The target is UPF0102 protein BECKTC1821D_GA0114238_101334, from unclassified Candidatus Kentron.

Target sequence: MPPGERGARAERAAEDYLRGKGMKTLARNHRCKFGEIDLILGENASDGSITIIFVEVRFRGNPRFGTGAESVDYRKRQRIIMAARHYLQQNPTLRDKPCRFDIVSISPRRKNGNDDICWIPAAFEA

Starting minibinder sequence: SLFEIIYNIAEKADDTTDAETFLSAVSTFEKLFDETSSRRLKKDIVIAFRIVYEAFKENNKGKYEDVAEEQKARLLKLREKLR

Backbone model:
């Protein structure tokens, strides 16, 4: 499978997983000059309030890339925060809603089976 | 909005090799930082400043190293004020 298709597949798997947790997709691949957000979802509480969830999707497909850190480095986090701020500016009704940043890491299984999904809610703060 | 002003300054400066454009952006970020009482917007300014600072260094690869290093001190000063 070509690398670009692996990234798109990982994003779809992460989206399906988070939708299975009750979240609703608000946007995909939001880009600004300085960065991008892979997925943006909303999570409704029972009282009708909504939390905006910005998601970084990571794909760990090749063992030769080693164990890379599970965290998003400081420089990458700054770019994600700027892209999130850009999204909220373009969507004024969401501007005052609580938000958080999650990481979803997708690792393919070598055997017949579903991909391994590691969800890290609130992985970093703005 | 003030965020849009911050964003647009950074966007214009991001691709520049021109020291005048870079230094103008830095001075404007400092002014906006002092003018806003919003902690969120102060953080946005520091993020924008850092992005522009790193881009200027990358775009110039060894040129203007003394100019860039001087601006690092200005960036760190703003970060300290956020404490």
């Amino acid at each position: 499978m070509p690398p670009g298709e692996r990234g798109a597949r990982a994003e779809r798997a992460a989206e399906d997983y988070l939708r299975g947790k009750g979240m609703k997709t608000l946007a995909r691949n939001h880009r600004c000059k300085f960065g991008e957000i892979d997925l943006i979802l909303g999570e409704n509480a029972s009282d009708g309030s909504i939390t905006i969830i910005f998601v970084e999707v990571r794909f760990r497909g090749n063992p030769r890339f080693g164990t890379g850190a599970e965290s998003v480095d400081y420089r990458k986090r700054q770019r994600i925060i700027m892209a999130a701020r850009h999204y909220l500016q373009q969507n004024p009704t969401l501007r005052d809603k609580p938000c958080r940043f999650d990481i979803v890491s997708i690792s393919p299984r070598r055997k017949n089976g579903n991909d391994d999904i590691c969800w890290i809610p609130a992985a970093f703060e703005a | 909005s003030l965020f849009e002003i911050i964003y647009n300054i950074a966007e214009k400066a991001d691709d520049t090799t021109d020291a005048e454009t870079f230094l103008s952006a830095v001075s404007t970020f400092e002014k906006l930082f002092d003018e806003t009482s919003s902690r969120r917007l102060k953080k946005d300014i520091v993020i924008a400043f850092r992005i522009v600072y790193e881009a200027f260094k990358e775009n110039n690869k060894g040129k203007y190293e003394d100019v860039a290093e001087e601006q690092k001190a200005r960036l760190l000063k703003l970060r300290e004020k956020l404490r």

All structures and binding effects here are computed predictions, not experimental findings.

Problem 1. The starting design is the first parent. True or false: Leu41→Val with Asp44→Tyr would cost it some predicted binding.

Solution. True, a great deal is lost. Binder position 41 only grazes the target, but Asp44 forms a salt bridge with target Arg85. Tyrosine lies against target Met82 and Arg85 without supplying a charge, and binder Phe3 loses most of its contacts, suggesting that the new ring disturbs it.

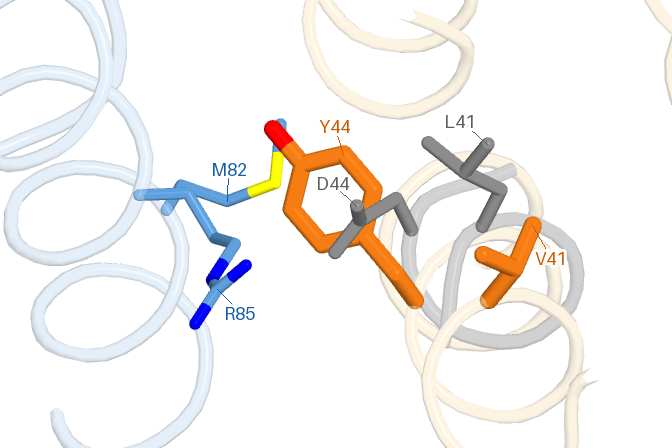
Asp44→Tyr and Leu41→Val, with old side chains gray, new ones orange, and target Met82 and Arg85 blue. Dashes in these pictures mark polar contacts in a single prediction; the description keeps to bonds found in a majority of the models.

Problem 2. Pick the word for the predicted binding of the Glu11→Gln, Asp14→Val, Arg40→Lys mutant: stronger or weaker?

Solution. Weaker. The contacts persist, but two negative charges disappear from beside target Lys33, probably reducing attraction. Lysine at binder position 40 still sets a positive charge next to target Arg85.

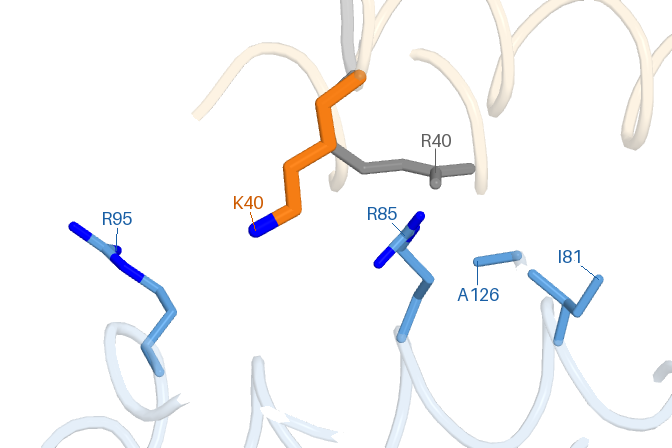
Arg40→Lys with target Ile81, Arg85, Arg95 and Ala126.

Problem 3. Claim: the Ser1→Leu, Phe3→His mutant is predicted to bind better than the parent. Agree or disagree?

Solution. Disagree; it fares far worse and cannot be placed reliably on the target. The parent's Ser1 is peripheral, whereas its Phe3 nestles against Met82, Arg85, His86 and Gln89 on a target helix. Smaller, more polar histidine may fill that site poorly.

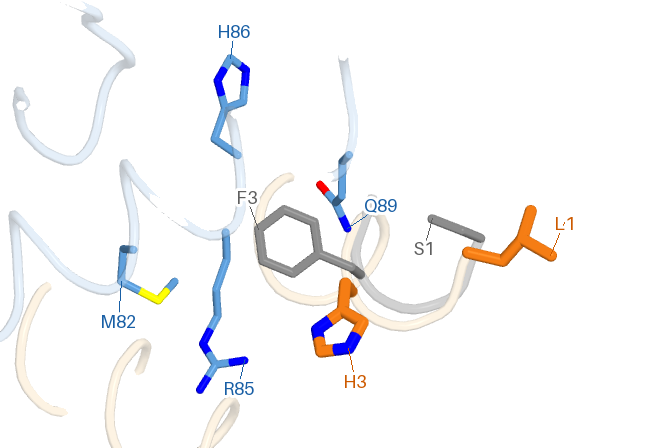
Phe3→His and Ser1→Leu with target Met82, Arg85, His86 and Gln89.

Problem 4. What's the binding verdict on the binder substitutions Ile47→Lys, Ala48→Tyr and Arg79→Tyr?

Solution. Unfavorable: predicted binding is much weaker, with no dependable bound structure. In the parent's third helix, Ile47 rests against target Gln78, Ile81 and Met82, and Ala48 skims that methionine. A charge and a bulky ring plausibly disrupt this largely hydrophobic patch. Binder Arg79 has no lasting contact to lose.

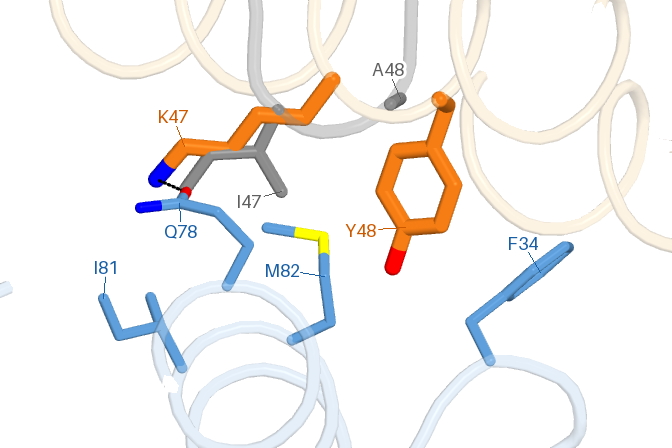
Ile47→Lys and Ala48→Tyr with target Phe34, Gln78, Ile81 and Met82.

Problem 5. True or false: Phe3→Trp, Glu4→Met and Asp44→Gly together would reduce predicted binding.

Solution. True, sharply, and the binder's placement becomes uncertain. Glycine cannot form the salt bridge to target Arg85 and tends to destabilize helices, while tryptophan may be too large for the site of binder Phe3. Binder Glu4 touches target Gln89, so any of the three substitutions could contribute.

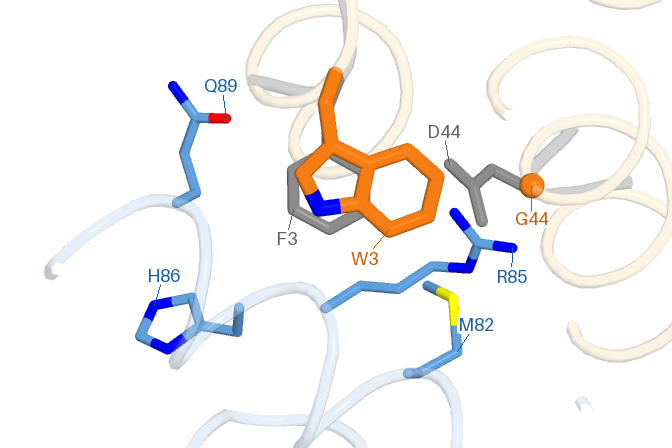
Phe3→Trp and Asp44→Gly with target Met82, Arg85, His86 and Gln89.

Problem 6. Is modelled binding stronger or weaker with Ser1→Met, Glu4→Phe and Glu54→Arg?

Solution. Weaker. Binder Phe4 keeps the contact with target Gln89, and Met1 makes none that lasts. The likelier cause is the charge reversal, which puts binder Arg54 near target Arg75. Binder Ile51 also parts from target Met82.

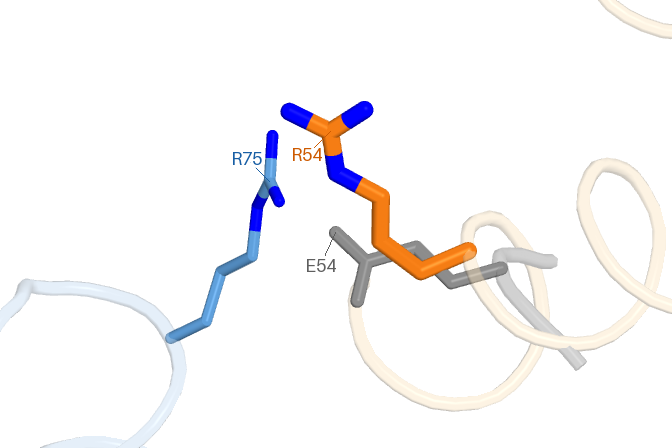
Glu54→Arg with target Arg75.

Problem 7. Claim: Ser1→His with Asp15→Tyr improves on the parent. Agree or disagree?

Solution. Disagree; it is predicted to bind far worse. Asp15, in a binder loop, forms a salt bridge with target Lys33, and tyrosine keeps the contact but not the charge pairing. Since binder His1 does not engage the target, the lost bridge is the more plausible explanation.

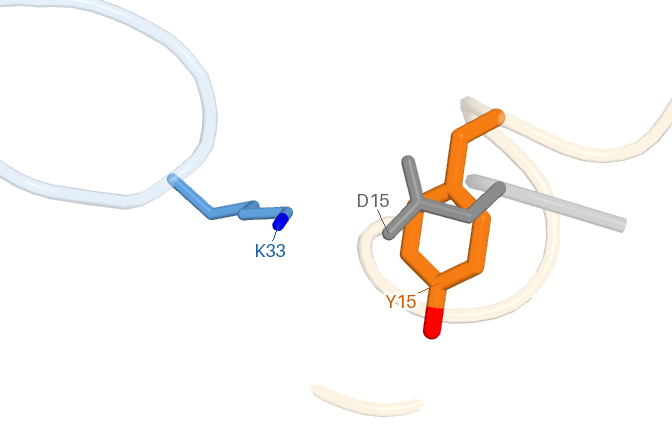
Asp15→Tyr with target Lys33.

Problem 8. What's the binding verdict on Ile5→Arg with Arg40→Gln?

Solution. Favorable: predicted binding is stronger. Binder Arg40 holds its positive charge close to target Arg85, and neutral glutamine preserves the contact, presumably without the repulsion. Binder position 5 has no persistent contact before or after, though its contribution cannot be excluded. This mutant becomes the parent.

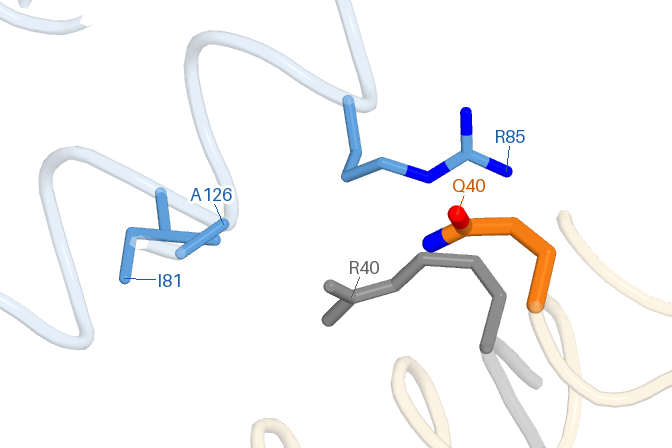
Arg40→Gln with target Ile81, Arg85 and Ala126.

Problem 9. True or false: Asp14→Leu, Asp44→Leu and Ala48→Tyr would cost the new parent some predicted binding.

Solution. True; the loss is large, and no trustworthy complex emerges. In this parent, Asp14 pairs with target Arg79 and Asp44 with target Arg85. Leucine can make neither salt bridge, and the added tyrosine may crowd target Met82.

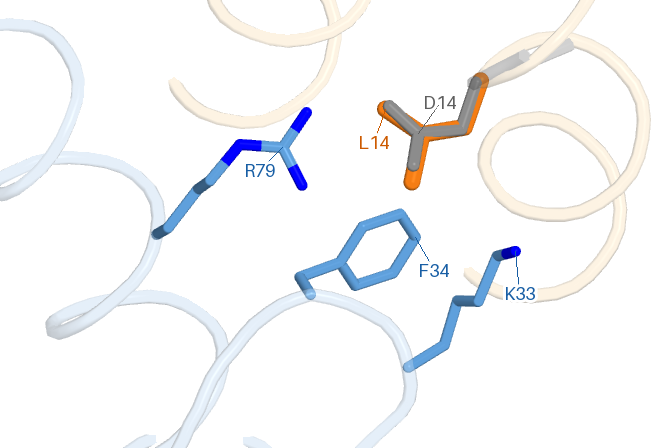
Asp14→Leu, overlaid on the parent's pose, with target Lys33, Phe34 and Arg79.

Problem 10. Pick the word for the expected binding of the Ala10→Tyr, Gln40→Ile, Asp44→Val mutant: stronger or weaker?

Solution. Weaker by far, with no settled placement. Binder Ala10 sits against target Phe34, where tyrosine may not fit. The other two substitutions give target Arg85 hydrophobic neighbors in place of polar ones and remove its salt bridge partner.

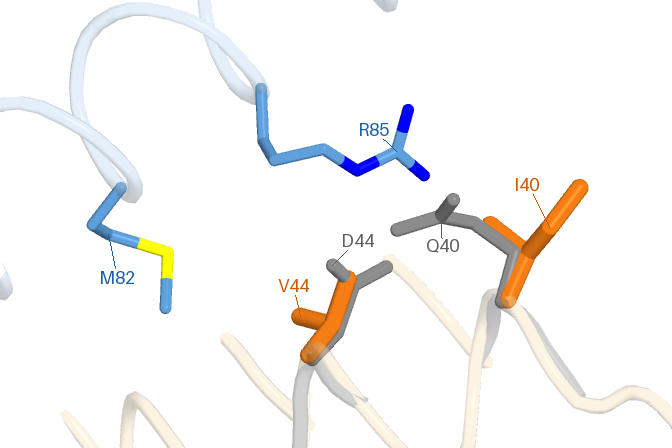
Gln40→Ile and Asp44→Val, overlaid on the parent's pose, with target Met82 and Arg85.

Problem 11. Claim: the Phe3→Arg, Ala10→Val mutant is a better binder than the parent. Agree or disagree?

Solution. Disagree; predicted binding is much worse, and the bound arrangement is unclear. Arginine replaces a well-surrounded aromatic ring and would bring positive charge toward target Arg85. Valine adds bulk beside target Phe34, which may compound the loss.

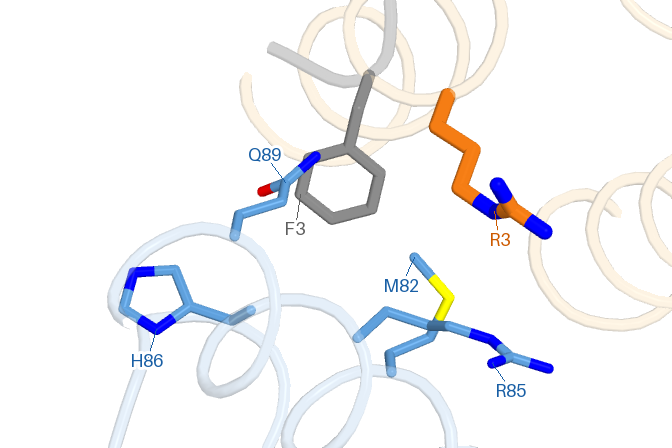
Phe3→Arg with target Met82, Arg85, His86 and Gln89.

Problem 12. What's the verdict on Phe3→Tyr, Asp14→Thr and Arg50→Gln?

Solution. Unfavorable: computed binding falls steeply. Tyrosine gains a hydrogen bond to the backbone of target His86 but leaves target Met82. Threonine forfeits the salt bridge to target Arg79, glutamine loses the contact with target Gln78, and binder Ile51 separates from both. The new hydrogen bond evidently does not compensate.

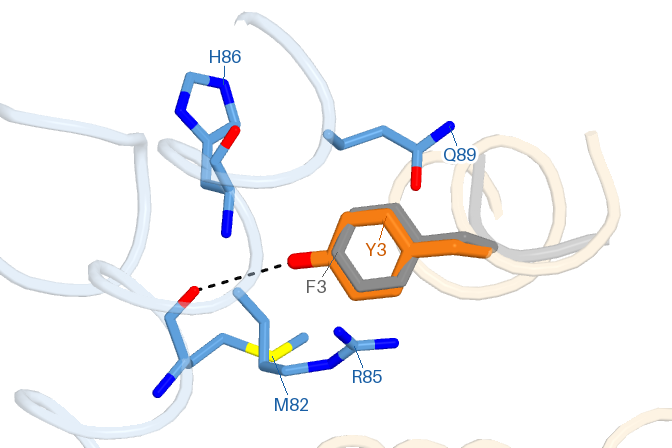
Phe3→Tyr with target Met82, Arg85, His86 and Gln89.

Problem 13. True or false: Tyr7→Leu with Glu54→Gly would lower modelled binding.

Solution. True, by a wide margin. Binder Tyr7 spans target Cys32, Phe34 and His86 and hydrogen-bonds to the backbone of target Lys33. Leucine touches target Phe34 and Met82 but cannot make that bond. Glycine gives up target Arg75, and binder Ile47, Arg50 and Ile51 also lose contacts, suggesting that the third helix sits less snugly.

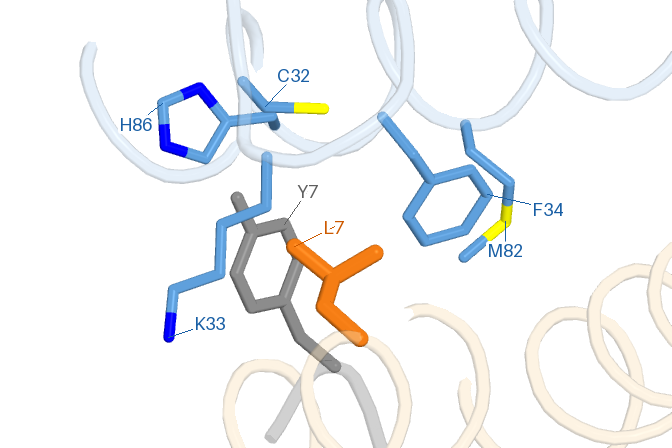
Tyr7→Leu with target Cys32, Lys33, Phe34, Met82 and His86.

Problem 14. Stronger or weaker: which describes predicted binding after Ala10→Val, Glu11→Ala and Glu58→Arg?

Solution. Weaker. Valine and alanine both touch target Lys33, but an acidic neighbor of that lysine is gone. Binder Arg58 approaches target Arg79, whose salt bridge to binder Asp14 disappears, and binder Phe3 trades target Met82 for Phe34. Poorer charge matching is a reasonable explanation.

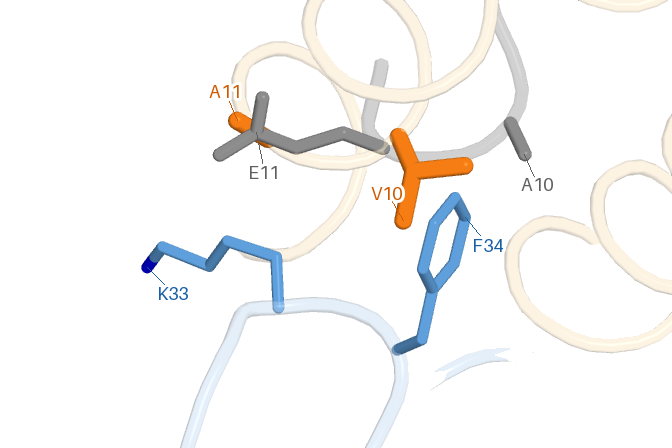
Ala10→Val and Glu11→Ala with target Lys33 and Phe34.

Problem 15. Claim: the Asp14→Trp, Asp44→Tyr mutant outperforms the parent. Agree or disagree?

Solution. Disagree; it is expected to bind worse. Tryptophan meets target Lys33 and Phe34, and tyrosine meets target Met82 and Arg85, but both salt bridges go. Binder Phe3 loses the same contacts as in the earlier Tyr44 mutant, supporting the idea that these two rings compete.

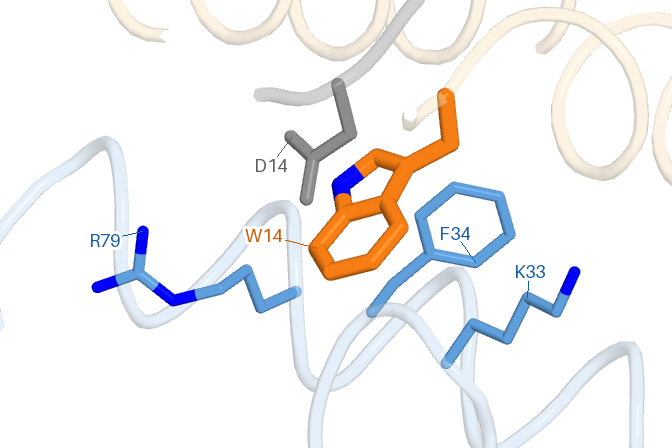
Asp14→Trp with target Lys33, Phe34 and Arg79.

Problem 16. What's the binding verdict on Ile47→Leu, Arg50→Ala and Lys61→Pro?

Solution. Favorable: modelled binding is stronger. Leucine retains the contacts with target Gln78, Ile81 and Met82. Alanine only brushes target Tyr74, which gains a hydrogen bond from binder Arg79, and the proline lies in a loop off the interface. Shedding two positive charges may suit this basic site, but no substitution is tested alone. This mutant becomes the parent.

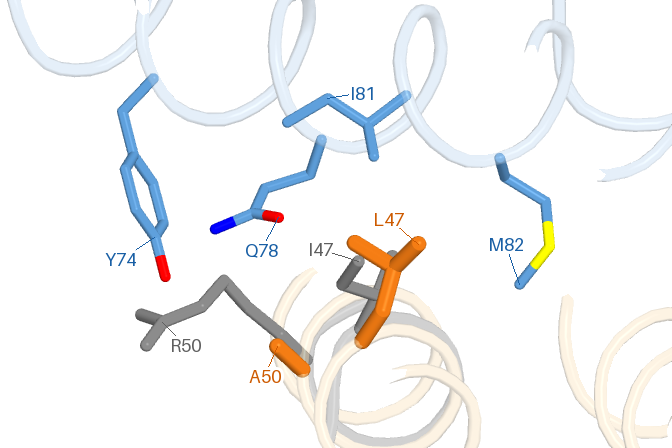
Ile47→Leu and Arg50→Ala with target Tyr74, Gln78, Ile81 and Met82.

Problem 17. True or false: Thr21→Gly with Lys57→Leu would cost the binder some predicted binding.

Solution. True, some is lost. Neither position engages the target consistently before or after, so contacts do not explain the result. Glycine might destabilize the binder's second helix.

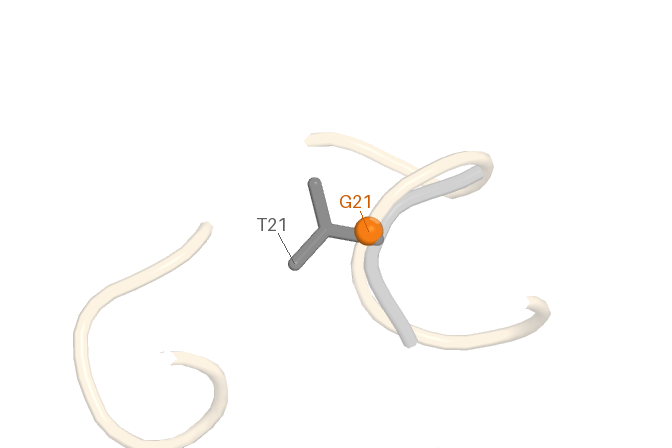
Thr21→Gly, with no target residue near enough to show.

Problem 18. Pick the word for predicted binding when the binder carries Phe3→Tyr, Ala10→Lys and Arg79→Lys: stronger or weaker?

Solution. Much weaker, without a reliable bound orientation. Lysine at binder position 10 would put a long, positive side chain against target Phe34, near Lys33. The other substitutions may disturb the contact with target Met82 and the hydrogen bond to target Tyr74.

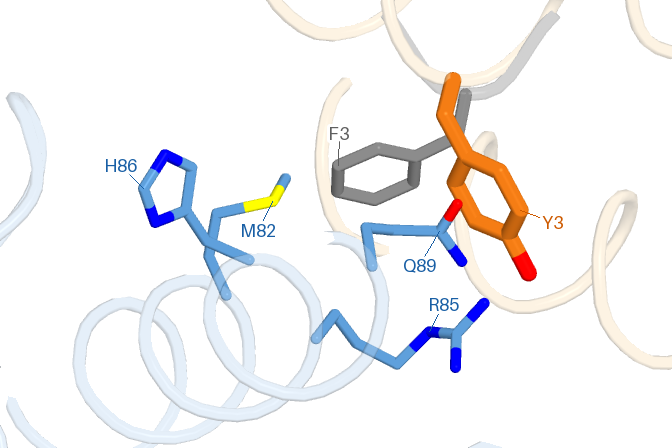
Phe3→Tyr, overlaid on the parent's pose, with target Met82, Arg85, His86 and Gln89.

The best design by prediction is the mutant from Problem 16, carrying Ile5→Arg, Arg40→Gln, Ile47→Leu, Arg50→Ala and Lys61→Pro.

Final sequence: SLFERIYNIAEKADDTTDAETFLSAVSTFEKLFDETSSRQLKKDIVLAFAIVYEAFKENNPGKYEDVAEEQKARLLKLREKLR

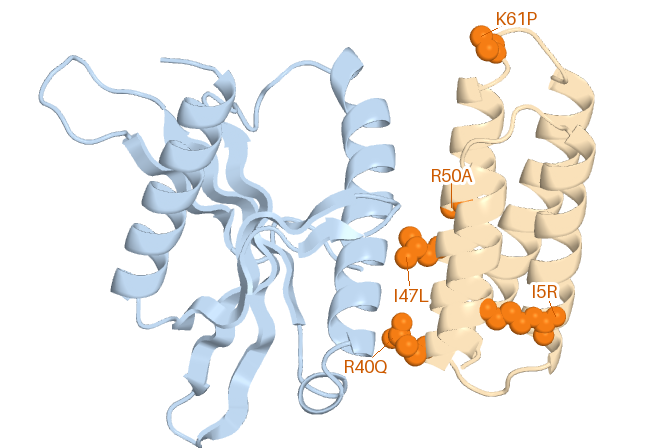
The final complex, with the target pale blue, the binder pale orange, and side chains that differ from the start as orange spheres.

The predictions favor a binder that covers target Phe34 and Met82 with well-fitted hydrophobic side chains and meets the surrounding positive charges with acidic or neutral ones. Because every mutant combines substitutions, the preferences at single positions are inferences. On the binder's first helix, they point to phenylalanine at 3, tyrosine at 7 for its ring and hydrogen bond, and a small residue at 10. On the third helix, they point to aliphatic side chains at 47 and 51.

Around that core, the predictions favor keeping binder Asp14 and Asp44 for target Arg79 and Arg85, Glu11 and Asp15 for target Lys33, and Glu54 for target Arg75, with neutral glutamine at binder position 40. They disfavor positive charges facing those basic residues, large side chains at 10 or 48, glycine within helices, and trading a salt bridge for extra bulk.